The target is an HPr family phosphocarrier protein from Schlesneria.

Target sequence: MSEPTVHRRKVTVVNEQGLHFRPCQLIALAVQQHQSSMIITRGSTRADAKSLLELLALAAEQGTDLELEASGPDAVDVLSEVSELFSRGFQTPNQSH

Starting binder sequence: SLGAKAFVEKMLDSLEYVNPPDAVEKAKKAVREMSEEQAEALEAELIEDYLEFKRTGGKGNPLLADASEEELEEMQRRMDEVYEEWRRSR

All structures here were modelled, so every effect on binding is a prediction rather than a measurement.

The first variant, D49E, lengthened a binder residue that lay against the target's Phe21 and hydrogen-bonded to its Gln25. The substitution was predicted to be tolerated, but was not kept. Glu49 retained the Phe21 contact and lost the hydrogen bond, which suggested that this bond contributed little.

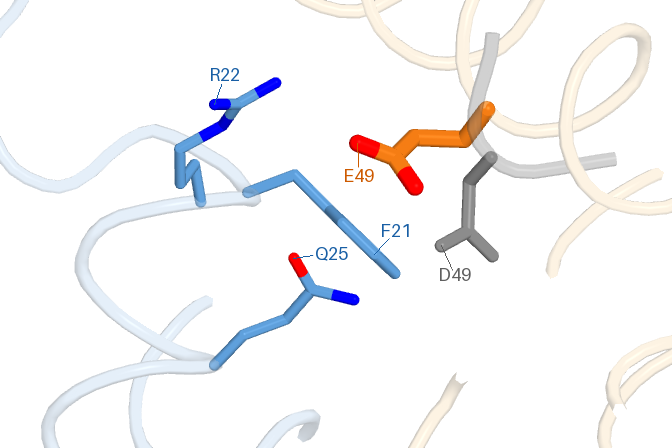
D49E near the target's Phe21, Arg22 and Gln25, with the old side chain gray, the new one orange and target residues blue. These views use one predicted model apiece and draw its polar contacts as dashes; some don't hold up in repeat predictions, and the text doesn't count them.

E45D shortened a glutamate that rested on the target's His20 and Phe21 and hydrogen-bonded to His20 and the backbone of Phe21 and Arg22. The modelled interaction got weaker. No reliable binding arrangement emerged, perhaps because the shorter side chain could not reach those partners in this background.

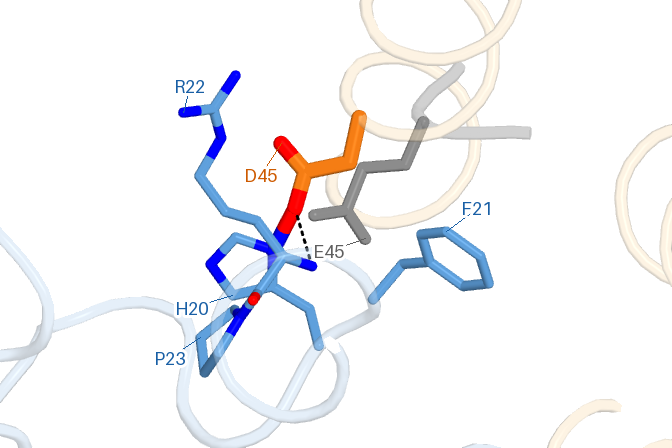
E45D beside the target's His20, Phe21, Arg22 and Pro23.

S35P replaced a loop serine that had no consistent target contact. Predicted binding was essentially unchanged, and the starting design stayed in place. Pro35 only grazed the target's Glu61.

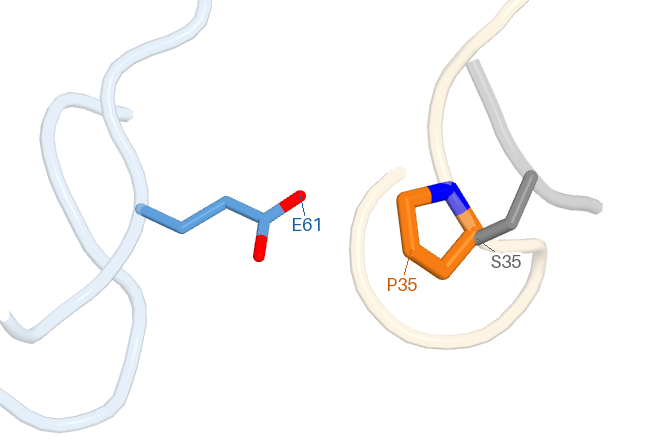
S35P and the target's Glu61.

A27I+E45L+L63E altered Ala27, which touched the target's Leu53, along with the hydrogen-bonding Glu45 and Leu63, which lay on the target's Ala28 and Leu29. Together they were predicted to be severely damaging. The binder's placement became uncertain. Removing a hydrogen-bonding group and putting charge on a nonpolar patch were both plausible causes.

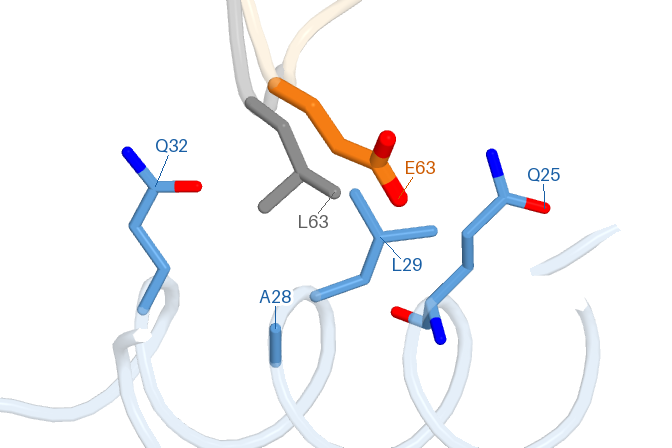
L63E, with the variant laid onto the earlier design's pose, near the target's Gln25, Ala28, Leu29 and Gln32.

In L15K+K26W+A30V, the original Leu15 brushed the target's Leu53, Lys26 brushed its Glu54 and Ala57, and Ala30 sat against Ala57. This variant was far inferior by the score. It had no dependable pose, and although added bulk near the target's Ala57 may have interfered, no single substitution could be blamed.

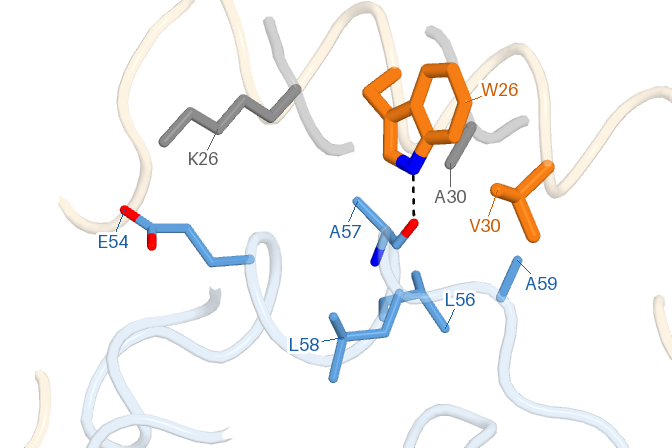
K26W and A30V facing the target's Glu54, Leu56, Ala57 and Leu58.

A27L enlarged the alanine that met the target's Leu53. On its own, it was predicted to diminish binding sharply. The model could not place the binder with confidence, suggesting that leucine fitted poorly where the two helices met.

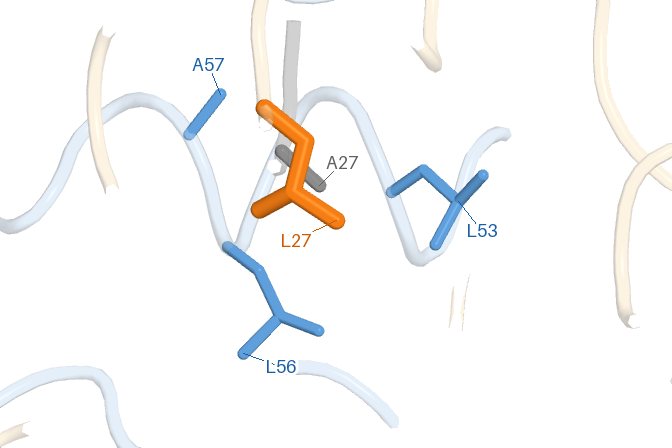
A27L beside the target's Leu53, Leu56 and Ala57.

K26Y+A41R+P62N changed the lightly engaged Lys26, an Ala41 without steady target contact, and Pro62, which rested on the target's Leu29. The modelled interaction became much weaker. With no trustworthy pose to inspect, the cause remained open, though losing proline could have loosened its loop.

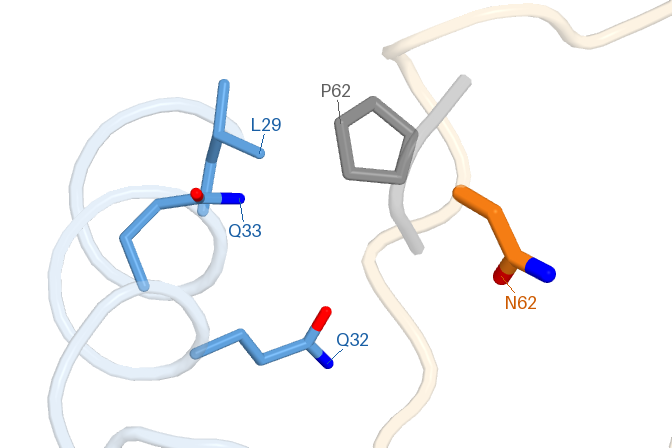
P62N near the target's Leu29, Gln32 and Gln33.

A27L+L42I+P62D revisited Ala27 and Pro62, the partners of the target's Leu53 and Leu29, and changed Leu42, which lay against its Phe21 and Leu56. The combination was predicted to weaken binding. Leu27 met the target's Leu56 instead, Ile42 barely reached Phe21 and Leu56, and Asp62 stayed on Leu29. The binder's Asp49 gained a salt bridge to Arg22, but its Leu63 left Ala28, so poorer nonpolar packing may have outweighed the new charge pair.

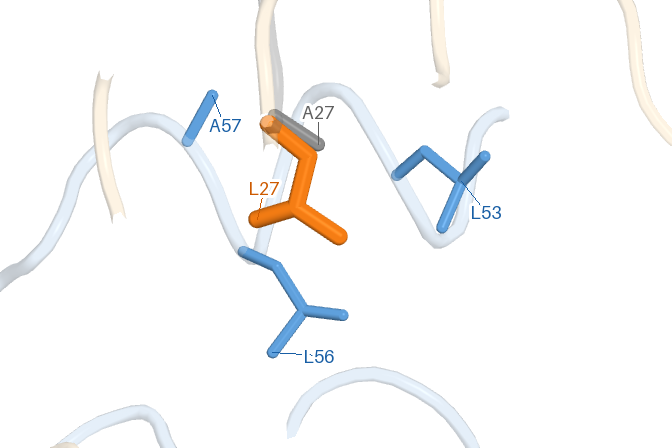
A27L with the target's Leu53, Leu56 and Ala57.

E37K+E45D+L63F involved Glu37, which had no stable target contact, Glu45 at the target's His20 to Arg22, and Leu63 on its Ala28 and Leu29. The set was predicted to be advantageous and became the best design so far. Lys37 formed a salt bridge with the target's Glu16, and Phe63 extended its contacts to Gln25 and Leu52. Asp45 hydrogen-bonded to His20 and the Phe21 backbone, while the binder's Ala23 gained contact with Leu53. Since E45D alone had been unfavorable, the charge pair or the broader aromatic surface may have supported a fit that suited aspartate.

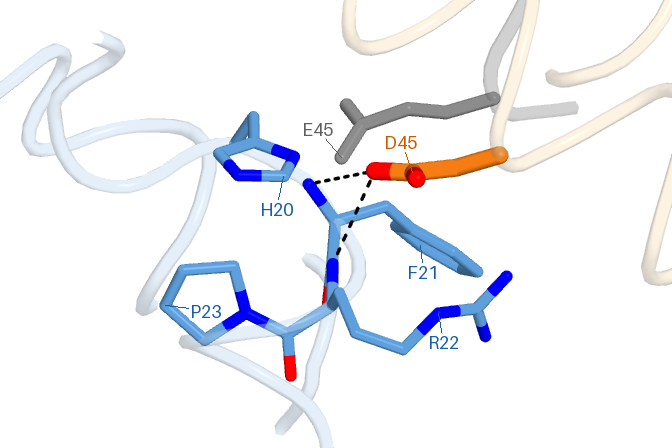
E45D among the target's His20, Phe21, Arg22 and Pro23.

L42V trimmed a leucine that now touched the target's His20, Phe21 and Leu56. It was predicted to boost binding greatly and was carried forward. Val42 kept His20 and Leu56 but gave up Phe21, and the binder's Gln38 gained a hydrogen bond to the target's Leu19 backbone. The smaller side chain probably let its helix settle more snugly.

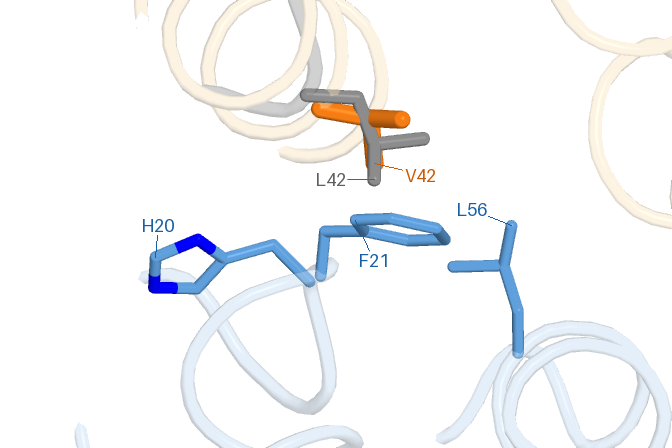
L42V beside the target's His20, Phe21 and Leu56.

V8A+E16K+S35P changed the binder's Val8 and Glu16, neither steadily touching the target, and Ser35, which skimmed the target's Glu61. This variant was superior by the score and became the best design so far. Pro35 now rested on Glu61, Ala8 and Lys16 made no steady target contact, and the binder's Met34 lost touch with Leu56. These contacts did not readily explain the gain, especially as S35P alone had earlier been neutral.

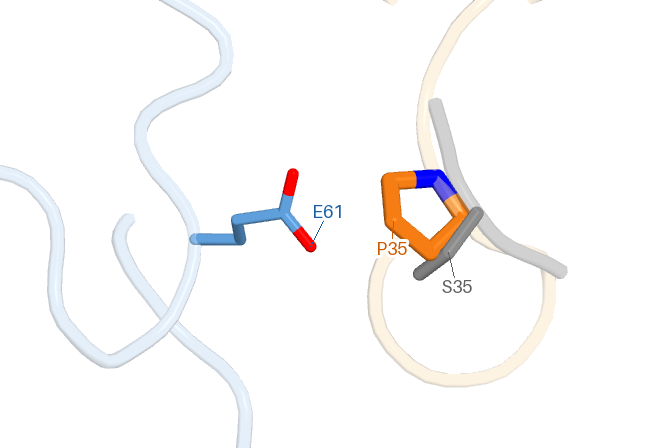
S35P next to the target's Glu61.

Q38L removed a glutamine that hydrogen-bonded to the backbone of the target's Leu19 and Ala60. It was predicted to be tolerated, with no clear gain, so Gln38 stayed. Leu38 lay against the target's Gly18, Leu19, His20 and Ala59, and the binder's Val24 picked up Leu53. Packing apparently made up for the lost hydrogen bonds.

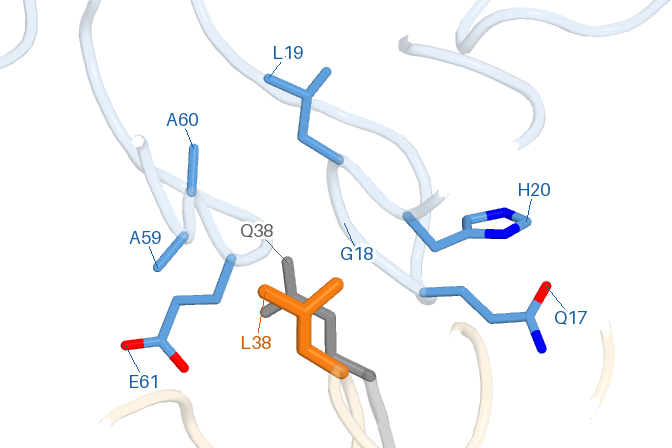
Q38L among the target's Gln17, Gly18, Leu19, His20, Ala59, Ala60 and Glu61.

A23R+A41E+F63Y replaced Ala23 on the target's Leu53, Ala41 on its Gln17 and His20, and Phe63 on its Gln25, Ala28, Leu29 and Leu52. Predicted binding fell steeply. Arg23 formed a salt bridge with the target's Glu54, Glu41 kept the same partners, and Tyr63 hydrogen-bonded to the Gln25 backbone but lost Leu29. The binder also lost both Gln38 hydrogen bonds and Met34's contact with Ala59. The larger polar groups may have displaced it despite making new bonds.

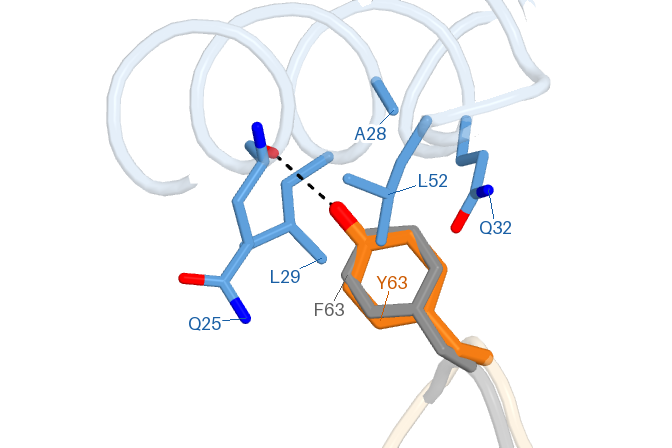
F63Y near the target's Gln25, Ala28, Leu29, Gln32 and Leu52.

M34D+P35A+D49M changed Met34 on the target's Ala59, Pro35 on its Glu61, and Asp49, which formed a salt bridge with Arg22 and a hydrogen bond with Gln25. The trio was predicted to be highly damaging. No convincing pose remained. Removing the charge opposite Arg22, or adding one near the target's acidic Glu61, could have contributed.

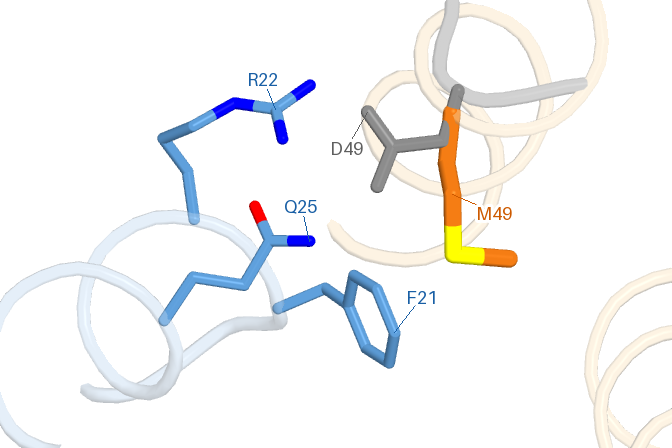
D49M, with the variant laid onto the earlier design's pose, beside the target's Phe21, Arg22 and Gln25.

D45E restored the original glutamate where aspartate hydrogen-bonded to the target's His20 and the backbone of Phe21 and Arg22. The reversal was predicted to weaken binding. Glu45 kept these bonds, but the binder's Gln38 traded its two backbone partners for Gln17, and Met34 left Ala59, although Leu15 gained Leu53. The extra length probably shifted the helix, and the preferred acid evidently depended on the rest of the binder.

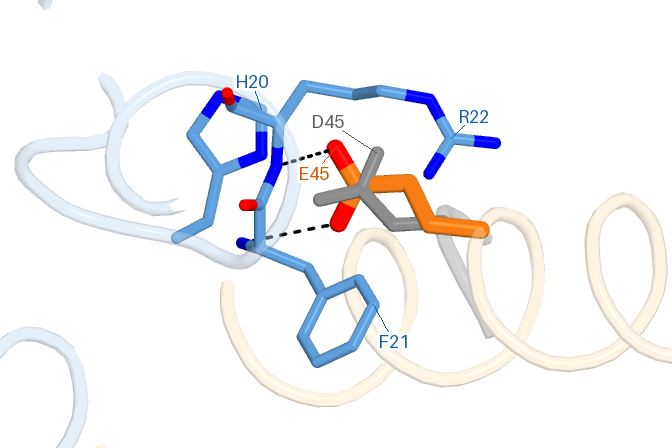
D45E with the target's His20, Phe21 and Arg22.

A23L+A27V+F63L enlarged both alanines on the target's Leu53 and shrank the phenylalanine spanning its Gln25, Ala28, Leu29 and Leu52. The modelled interaction stayed about as strong, and the variant was not adopted. Leu23 added the target's Glu54 and Val27 added Leu56, whereas Leu63 only brushed Leu52 and the binder's Pro62 left Leu29. Gains on one side may have offset losses on the other.

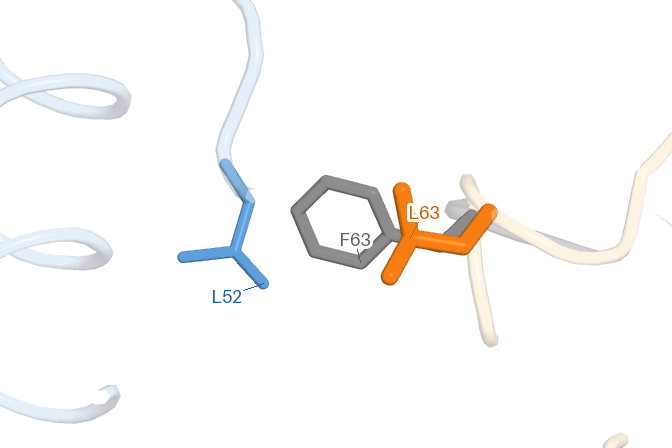
F63L near the target's Leu52, with the old binder laid onto the new pose.

The best design overall carried V8A+E16K+S35P+E37K+L42V+E45D+L63F. It had a confidently modelled interface and was predicted to bind far better than the start.

Final binder sequence: SLGAKAFAEKMLDSLKYVNPPDAVEKAKKAVREMPEKQAEAVEADLIEDYLEFKRTGGKGNPFLADASEEELEEMQRRMDEVYEEWRRSR

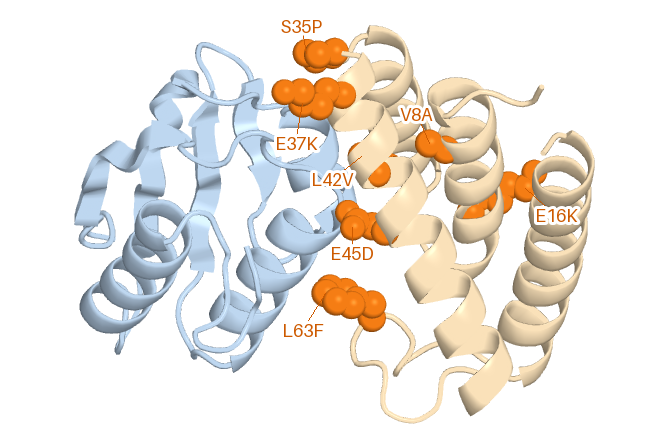
The final complex, with the target pale blue, the binder pale orange and side chains that differ from the start as orange spheres.

For this target, the predictions favor an acid at binder position 45 to hydrogen-bond with the target's His20 and neighboring backbone, with aspartate preferred in the final setting. A compact valine at 42, beside His20, gave the clearest single gain. Position 38 accepts either glutamine's hydrogen bonds or leucine's packing. Binder Glu48 and Asp49 complement the target's Arg22, Lys37 complements its Glu16, and Pro62 and Phe63 cover the largely nonpolar patch around its Leu29, though none of these was shown to help in isolation.

The predictions also favor small nonpolar residues at binder positions 23, 27 and 30, facing the target's Leu53 and Ala57, although Leu23 and Val27 were tolerated in one combination. They argue against leucine at 27 and, less firmly because other substitutions came along, against polar replacements at 62 and 63, charged residues at 34 and 41, and nonpolar ones at 45 and 49.